A nanobody on a patch of lysines and leucines: a walk-through of single and paired mutations

A binder for this site had to solve two chemical problems at once. The surface carried several positive charges, which call for acidic or polar partners, but oily side chains and a negative charge sat close among them. A binder therefore had to place charge, hydrogen bonds and greasy contact side by side, without setting like charges against each other. The target was a MurR/RpiR family transcriptional regulator from Streptococcus uberis, and the binder was a nanobody, a single antibody domain that makes most of its contacts through three loops, CDR1, CDR2 and CDR3. Everything said here about structure and binding was computed, and nothing was measured. Residues were numbered sequentially along each chain shown.

Target sequence: MLIKEELETYPFSPAEAVTVAFILREVEVLENLSIQAIAKKTYTQPSTLVRIAKKLGFKGWVDFKKAYLAEHDYLTRSFTKVDSNIPFSALDNPMSIAKKNWYFRKGYNR

Starting nanobody: DVQLQASGGGSVQAGGSLRLSCVASQNLGGLFLLGWYRQVPGSQRERVALIDEDFIDYAGSVEGRFTISRDNAKNSIYLQMNNLKPEDSAVYYCRASGAREYWGQGTQVTVSS

Predicted starting complex, target first:
């Protein structure tokens, strides 16, 4: 399951939902924002962002942010830069990448 | 709700300059992640420049040539585009974030060789 899909489907609290909506909407600028900046823009605390990350199985916000941004970059490359003449490959499959990230988050080695 | 109106596009020869303006229908203090995006037909809209209290960011292809600024008194942001190149030709959109995402109407920039 993609991290984006987990953010959309996980039963977050109403207080967390505002922050989750921001994370989904502003993915392309998250690399420029500290946890404190995101908390300020969403009227919450950095601990809320850590809790969201942990609910999805990440060690904390830094681990979540890195994986989420990597998934977004992969999906963007796969759908915007794909020429009609370039075949889809298993290495470009977003489900394969998301599955690897899922195993890592659950503490599975390999 | 919040309306953004972009202007200042036009045709210019390579090496020329243009200044884009974006006027918001409300005070900028309730908005954040203000910026400019551009789109060439058949491509995805790409980020050009952002101005925020936490950072200013430019796309690598425009850094050193473009300058974003804001004027809170006029509820406006600007994009000064210097040393324009043909690859800068696109429809330019202003964007702001707040209660939701807001987009202005596009303004065409055309740079000829």
């Amino acid at each position: 399951m993609l991290i984006k899909e987990e953010l959309e489907t996980y039963p977050f609290s109403p207080a967390e939902a505002v922050t989750v909506a921001f994370i989904l909407r502003e993915v392309e600028v998250l690399e420029n924002l500290s946890i404190q900046a995101i908390a300020k823009k969403t009227y919450t605390q950095p601990s809320t962002l850590v809790r969201i990350a942990k609910k999805l199985g990440f060690k904390g916000w830094v681990d979540f942010k890195k994986a989420y941004l990597a998934e977004h970059d992969y999906l963007t490359r796969s759908f915007t830069k794909v020429d009609s003449n370039i075949p889809f490959s298993a290495l470009d499959n977003p489900m394969s990448i998301a599955k690897k990230n899922w195993y890592f988050r659950k503490g599975y080695n390999r | 709700d919040v309306q953004l109106q972009a202007s200042g596009g036009g045709s210019v020869q390579a090496g020329g300059s243009l200044r884009l303006s974006c006027v918001a229908s409300q005070n900028l203090g309730g908005l954040f992640l203000l910026g400019w995006y551009r789109q060439v037909p058949g491509s995805q809209r790409e980020r050009v420049a952002l101005i925020d209290e936490d950072f200013i960011d430019y796309a690598g292809s425009v850094e050193g040539r473009f300058t974003i600024s804001r004027d809170n008194a006029k509820n406006s942001i600007y994009l000064q585009m210097n040393n324009l190149k043909p690859e800068d030709s696109a429809v330019y959109y202003c964007r702001a974030s707040g209660a939701r995402e807001y987009w202005g109407q596009g303004t065409q920039v055309t740079v000829s060789s």

In the starting model, the nanobody's CDR1 placed Phe32 and Leu33 against the target's Phe22 and Lys41, with Leu33 also reaching Glu26 and Val29. In CDR2, Asp52 and Asp54 formed salt bridges with the target's Lys41, Glu53 formed one with Lys40, Leu50 rested on Val29, and Phe55 covered Asn32 and Leu33. In CDR3, Arg95 paired with the target's Glu26 but also lay near the like-charged Arg25. Ser97 hydrogen-bonded to both of those target residues, the backbone of Gly98 bonded to Arg25, and Glu101 lay against Arg25. This was the first parent sequence.

The first candidate carried valine in place of Leu50 in CDR2 and histidine in place of Ser97 in CDR3. The predicted effect was strongly negative, and the parent sequence stayed. Leu50 had touched the target's Val29, and Ser97 had hydrogen-bonded to Arg25 and Glu26; the model could not place the variant reliably, so no new contacts could be read. Histidine's bulk may have been hard to fit where a small serine had sat, though the paired mutations could not be separated.

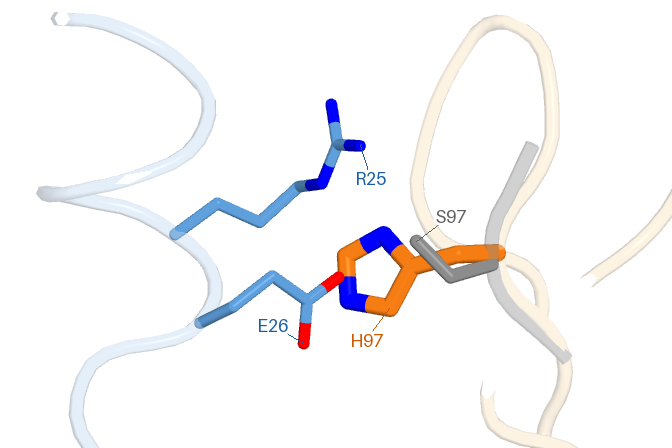
Histidine in place of Ser97, laid onto the earlier pose beside the target's Arg25 and Glu26; the old side chain is gray, the new one orange and the target blue. Here and below, any dashes link polar atoms that lie close in one sampled model; some don't hold up in repeat predictions, and the text doesn't count them.

The next candidate had serine in place of Gly30 in CDR1 and tyrosine in place of Asp57 in CDR2. Predicted affinity rose, and this became the parent sequence. The contacts did not readily explain why. Position 30 had no steady target contact before or after, and Asp57 gave up only a marginal touch on the target's Asn32. Nearby, the binder's Asp54 gained contact with Leu33 and Phe55 gained contact with Val29, but neither gain could be assigned to one mutation.

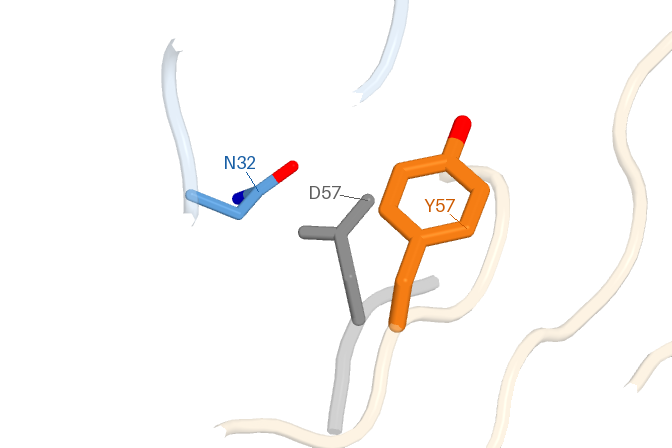
Tyrosine in place of Asp57, near the target's Asn32.

Then came methionine in place of Leu33 in CDR1, together with phenylalanine in place of Leu50. Predicted affinity fell sharply, and the parent sequence was kept. Leu33 had lain against the target's Phe22, Glu26, Val29 and Lys41, while Leu50 had only a light contact with Val29. No dependable pose emerged for the pair. Both replacements were hydrophobic, so a change in side-chain size or shape, rather than a loss of greasiness, may have been the trouble.

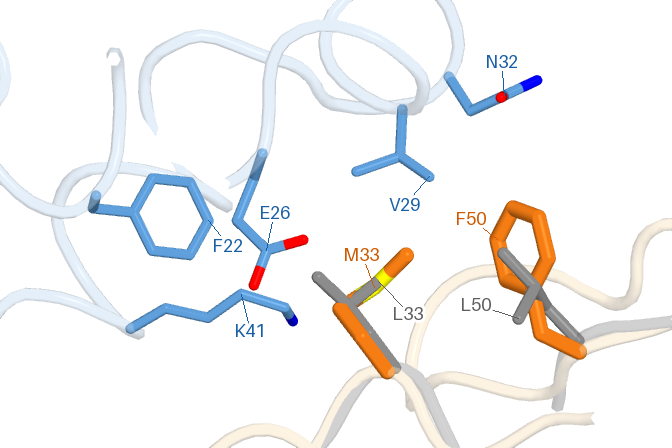
Methionine in place of Leu33 and phenylalanine in place of Leu50, laid onto the earlier pose near the target's Phe22, Glu26, Val29, Asn32 and Lys41.

A single mutation followed: glycine in place of Asp52 in CDR2. The predicted effect was positive, and the candidate became the parent sequence, even though the salt bridge from Asp52 to the target's Lys41 was gone. The modelled nanobody shifted on the surface. Phe32 lost its contacts with Phe22 and Lys41, and Leu33 lost Phe22, but Ser30 now hydrogen-bonded to Lys40 through its side chain and to Lys41 through its backbone. These new polar contacts may have repaid the lost ones.

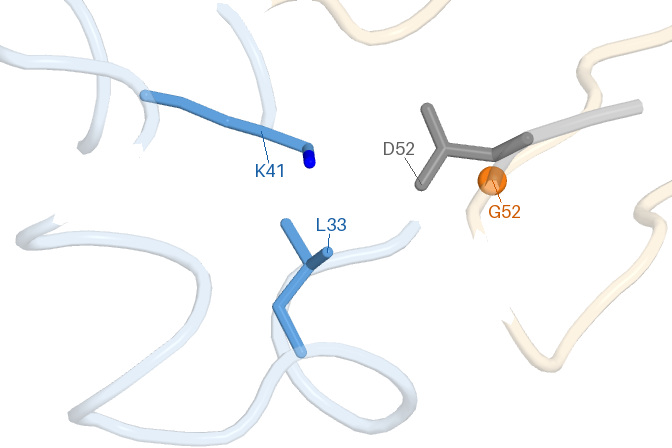
Glycine in place of Asp52, near the target's Leu33 and Lys41.

The following candidate changed two CDR1 neighbors, with histidine in place of Leu31 and serine in place of Phe32. The predicted effect was strongly negative, leaving the parent sequence unchanged. Leu31 had been in contact with the target's Tyr43, whereas Phe32 had only a faint contact with Lys41. The variant could not be placed with any assurance. Losing a large aromatic ring at position 32 may have unsettled the loop, but the pair did not show which mutation did the damage.

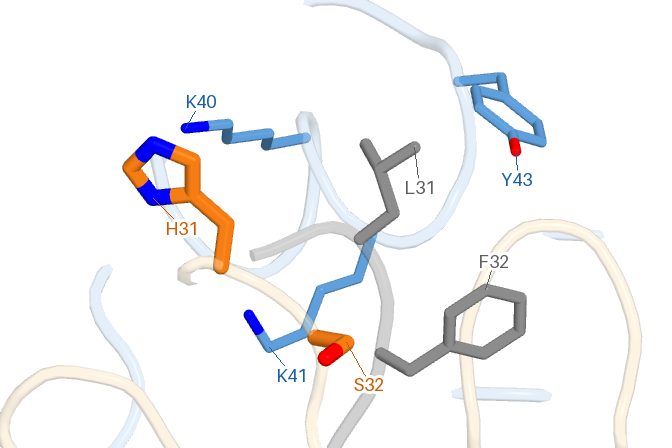
Histidine in place of Leu31 and serine in place of Phe32, laid onto the earlier pose near the target's Lys40, Lys41 and Tyr43.

In CDR3, a candidate then combined alanine in place of Ser97 with serine in place of Gly98. Predicted affinity dropped steeply, and the parent sequence was retained. Ser97 had hydrogen-bonded to the target's Arg25 and Glu26, and the Gly98 backbone had bonded to Arg25. Again the model offered no trustworthy pose. Alanine has no side-chain group able to replace serine's hydrogen bonds, which may be part of the reason.

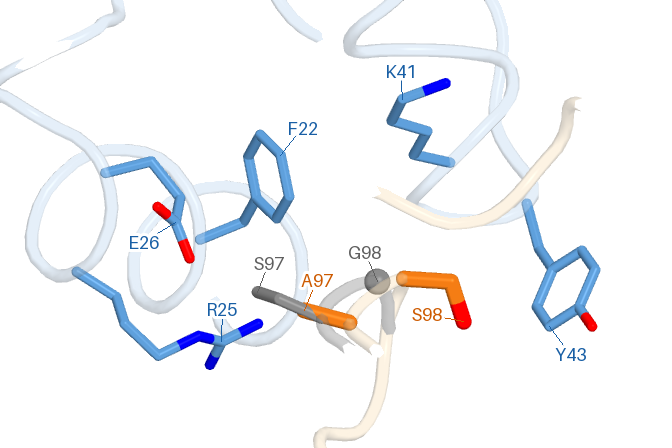
Alanine in place of Ser97 and serine in place of Gly98, laid onto the earlier pose near the target's Phe22, Arg25, Glu26, Lys41 and Tyr43.

Next, proline in place of Leu50 was joined with valine in place of Gly98. The predicted effect was strongly negative once more, and the parent sequence stood. Leu50 had rested on the target's Val29 and Gly98 had supplied its backbone bond to Arg25, but the variant's position was too uncertain to say what survived. Valine's branched side chain may have crowded a spot where glycine had none.

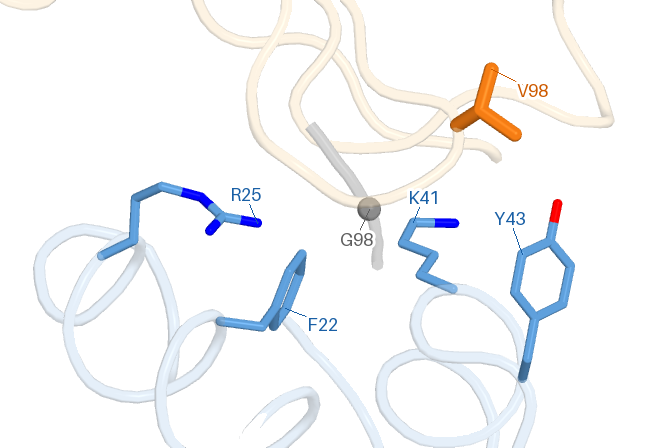
Valine in place of Gly98, laid onto the earlier pose near the target's Phe22, Arg25, Lys41 and Tyr43.

Another CDR3 pair put phenylalanine in place of Ala99 and tyrosine in place of Glu101. Predicted affinity fell by a large margin, so the parent sequence did not change. Ala99 had shared a backbone-to-backbone hydrogen bond with the target's Lys41 and touched Thr42 and Tyr43, while Glu101 had lain against Arg25 and formed a salt bridge with it. No reliable interface was modelled afterward. Tyrosine's lack of a negative charge opposite Arg25 offered one plausible reason.

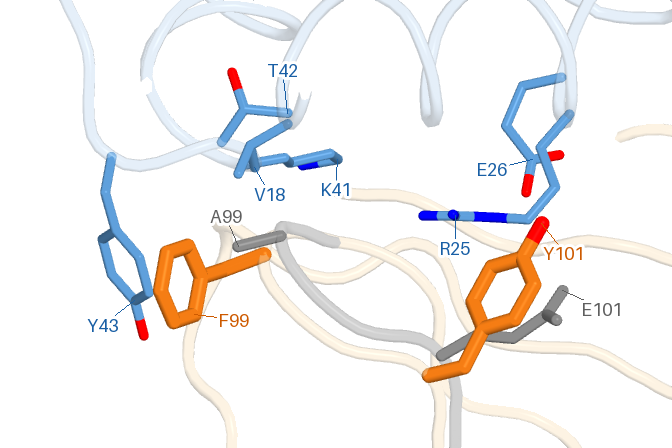
Phenylalanine in place of Ala99 and tyrosine in place of Glu101, laid onto the earlier pose near the target's Val18, Arg25, Glu26, Lys41, Thr42 and Tyr43.

The candidate after that had one mutation, valine in place of Glu101. The predicted effect was strongly negative, and the parent sequence remained. Here the loss belonged to position 101 alone. Glu101 had paired its negative charge with the target's Arg25, and valine, being uncharged, could not; that probably contributed to the failure to find a firm pose.

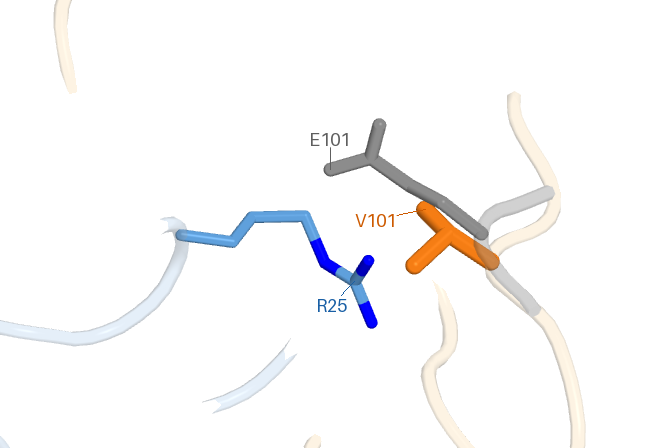
Valine in place of Glu101, laid onto the earlier pose near the target's Arg25.

Histidine in place of Leu31 was then tried with aspartate in place of Gly52, which restored the starting residue at position 52. Predicted affinity rose, and this candidate became the parent sequence. Leu31 had touched only the target's Tyr43; His31 kept that contact, lay against Lys40 and hydrogen-bonded to its backbone. Asp52 regained its salt bridge with Lys41. Ser30 lost its hydrogen bonds to the two lysines, and Ala99 its contact with Thr42. Histidine's ability to combine ring contact with a hydrogen bond may have helped, but the two mutations were not separated.

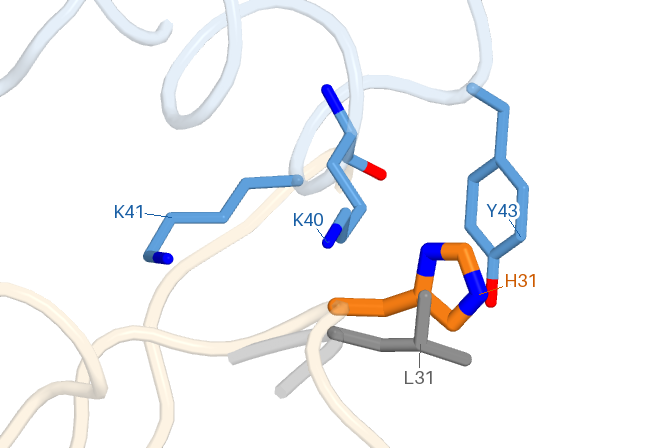
Histidine in place of Leu31, near the target's Lys40, Lys41 and Tyr43.

Serine in place of Glu53 in CDR2 came next, alone. Predicted affinity was essentially unchanged, and the parent sequence was kept. Glu53 had formed a salt bridge with the target's Lys40, and Ser53 made no steady contact. That bridge therefore seemed to add little, perhaps because it lay in an exposed place where water competes for the charges.

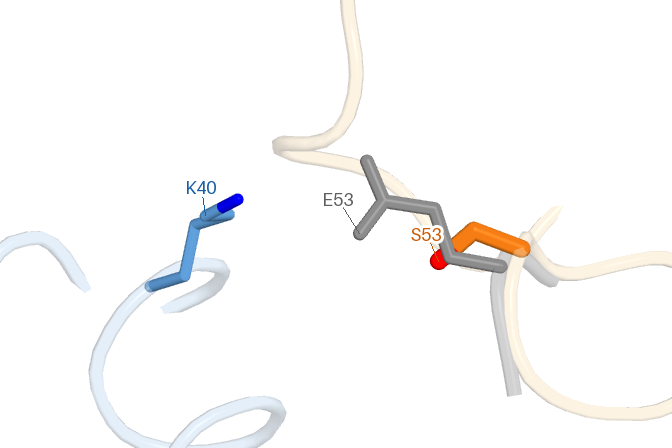
Serine in place of Glu53, near the target's Lys40.

A further candidate carried phenylalanine in place of His31 and serine in place of Gly98. The predicted effect was strongly negative, and the parent sequence held. His31 had bonded to the backbone of the target's Lys40 and touched Tyr43, and Gly98 had bonded to Arg25 through its backbone. The model lost its grip on the pose. Even a small added side chain at position 98 may have been unwelcome, although phenylalanine's inability to hydrogen-bond could equally have contributed.

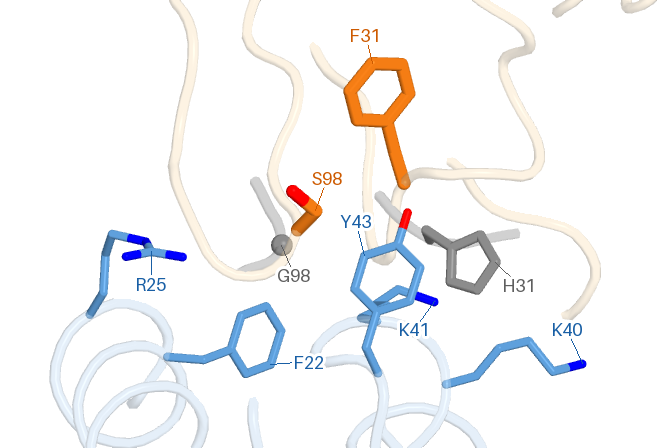
Phenylalanine in place of His31 and serine in place of Gly98, laid onto the earlier pose near the target's Phe22, Arg25, Lys40, Lys41 and Tyr43.

Isoleucine in place of His31 was paired with proline in place of Ala99. Predicted affinity fell, though less severely, and the parent sequence stayed. Ile31 still lay against the target's Lys40 and Tyr43 and bonded to Lys41 through its backbone, but the side-chain bond to Lys40 was gone. Pro99 touched Lys41, Thr42 and Tyr43 without Ala99's backbone bond to Lys41. Fewer polar contacts may explain the fall, with the blame undivided.

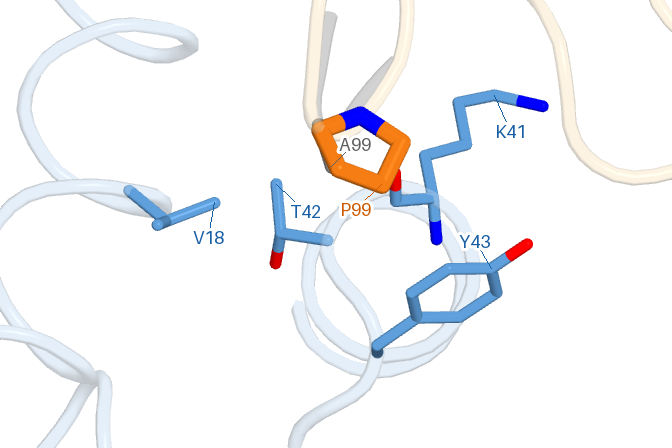
Proline in place of Ala99, near the target's Val18, Lys41, Thr42 and Tyr43.

The next pair was threonine in place of Ser30 and tryptophan in place of Asp52. The predicted effect was strongly negative, so the parent sequence was unchanged. Trp52 gave up the salt bridge to the target's Lys41, yet spread over Val29, Asn32, Leu33 and Lys41 and bonded to the backbone of Asn32. Thr30 exchanged its contact with Lys40 for a backbone bond to Lys41. More contact did not mean better predicted binding; tryptophan's bulk may have disturbed its surroundings, as Phe55 lost Leu33.

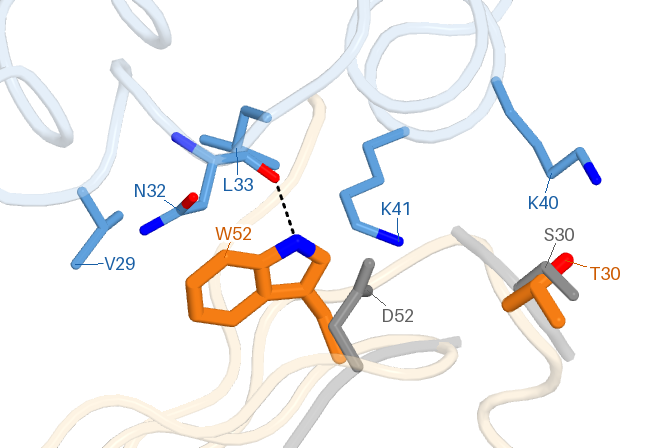
Threonine in place of Ser30 and tryptophan in place of Asp52, near the target's Val29, Asn32, Leu33, Lys40 and Lys41.

Valine in place of Ser30 and arginine in place of Ser97 were combined next. Predicted affinity fell heavily, and the parent sequence remained. Val30 kept contact with the target's Lys40 and added a backbone bond to Lys41. Arg97 formed a salt bridge with Glu26, but Arg95 lost its own, and Ser97's bond to Arg25 disappeared. An extra positive charge near Arg25 may have been costly, so one salt bridge had apparently replaced another at a price.

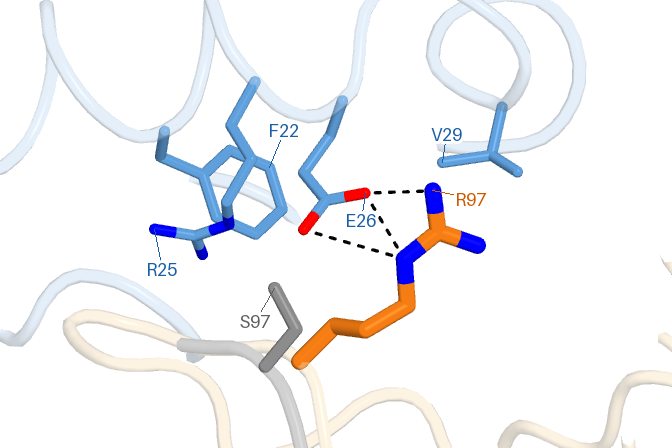
Arginine in place of Ser97, near the target's Phe22, Arg25, Glu26 and Val29.

Proline in place of His31 then appeared with valine in place of Phe55. The predicted effect was negative, and the parent sequence was kept. Pro31 retained contact with the target's Lys40 but lost the hydrogen bond and Tyr43. Val55 lost all of Phe55's contacts with Val29, Asn32 and Leu33, only partly covered by Ile56 moving onto Val29 and Asn32. Valine's smaller side chain may simply have reached less of the surface.

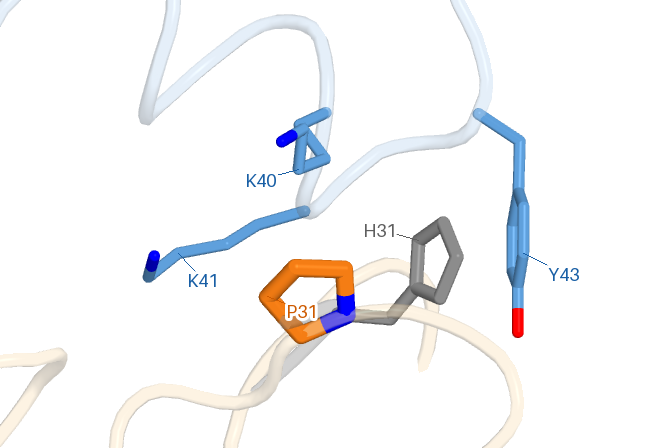
Proline in place of His31, near the target's Lys40, Lys41 and Tyr43.

The other candidate with arginine in place of Ser97 also had aspartate in place of Glu53. Predicted affinity again fell sharply, and the parent sequence stood. Asp53 lost the salt bridge to the target's Lys40. Arg97 paired with Glu26 and touched Phe22 and Arg25, while Gly98 lost its backbone bond to Arg25. Crowding positive charge near Arg25 remained a reasonable suspicion, though not an isolated cause.

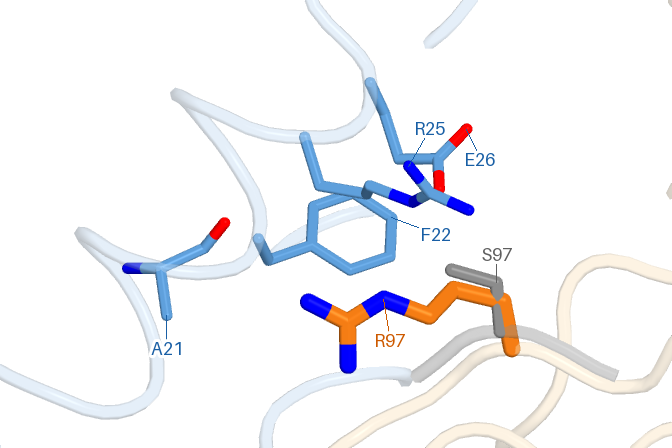
Arginine in place of Ser97, near the target's Ala21, Phe22, Arg25 and Glu26.

No later candidate displaced the one that had brought in His31 and restored Asp52, so it was the overall best. It differed from the start by Ser30, His31 and Tyr57, and its predicted affinity was far higher.

Best nanobody: DVQLQASGGGSVQAGGSLRLSCVASQNLGSHFLLGWYRQVPGSQRERVALIDEDFIYYAGSVEGRFTISRDNAKNSIYLQMNNLKPEDSAVYYCRASGAREYWGQGTQVTVSS

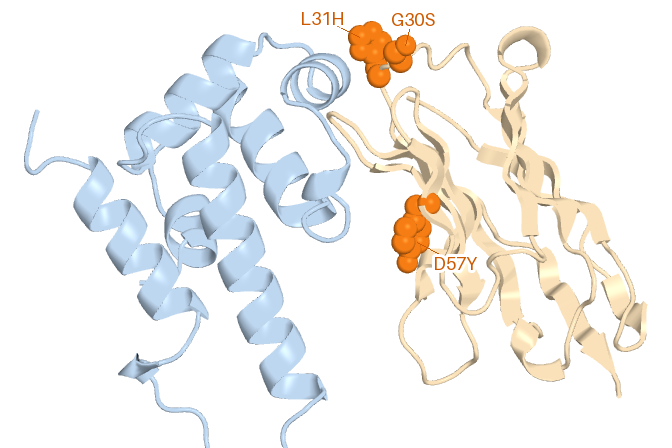
The whole final complex, with the target pale blue, the binder pale orange and the side chains that differ from the start shown as orange spheres.

Taken together, the predictions favored a binder that met this target in three ways. Around Lys40, Lys41 and Tyr43, they favored histidine at position 31, which joined ring contact to a hydrogen bond; phenylalanine, isoleucine and proline there all came with losses, always beside a second mutation. Aspartate at 52 paired with Lys41, but glycine had also served in an earlier parent sequence, so the charge was not strictly required; tryptophan there was best avoided, with some doubt because threonine came with it. Glu53 looked replaceable by serine.

Around Arg25 and Glu26, the clearest lesson was to keep the acidic Glu101, since valine alone was enough for a steep predicted fall. A small, hydrogen-bonding serine at 97 and a bare glycine at 98 were also favored. Every replacement tried at either position did badly, though never alone, and arginine at 97 was a particular caution. Ala99 was likewise best left in place, on paired evidence.

Over Val29, Asn32 and Leu33, the predictions favored hydrophobic side chains of the original size: Leu33, Leu50 and the broad aromatic Phe55. Substitutes for these, greasy ones included, fared worse in every pairing. The general caution was that added contact, or a new salt bridge, did not by itself predict better binding here.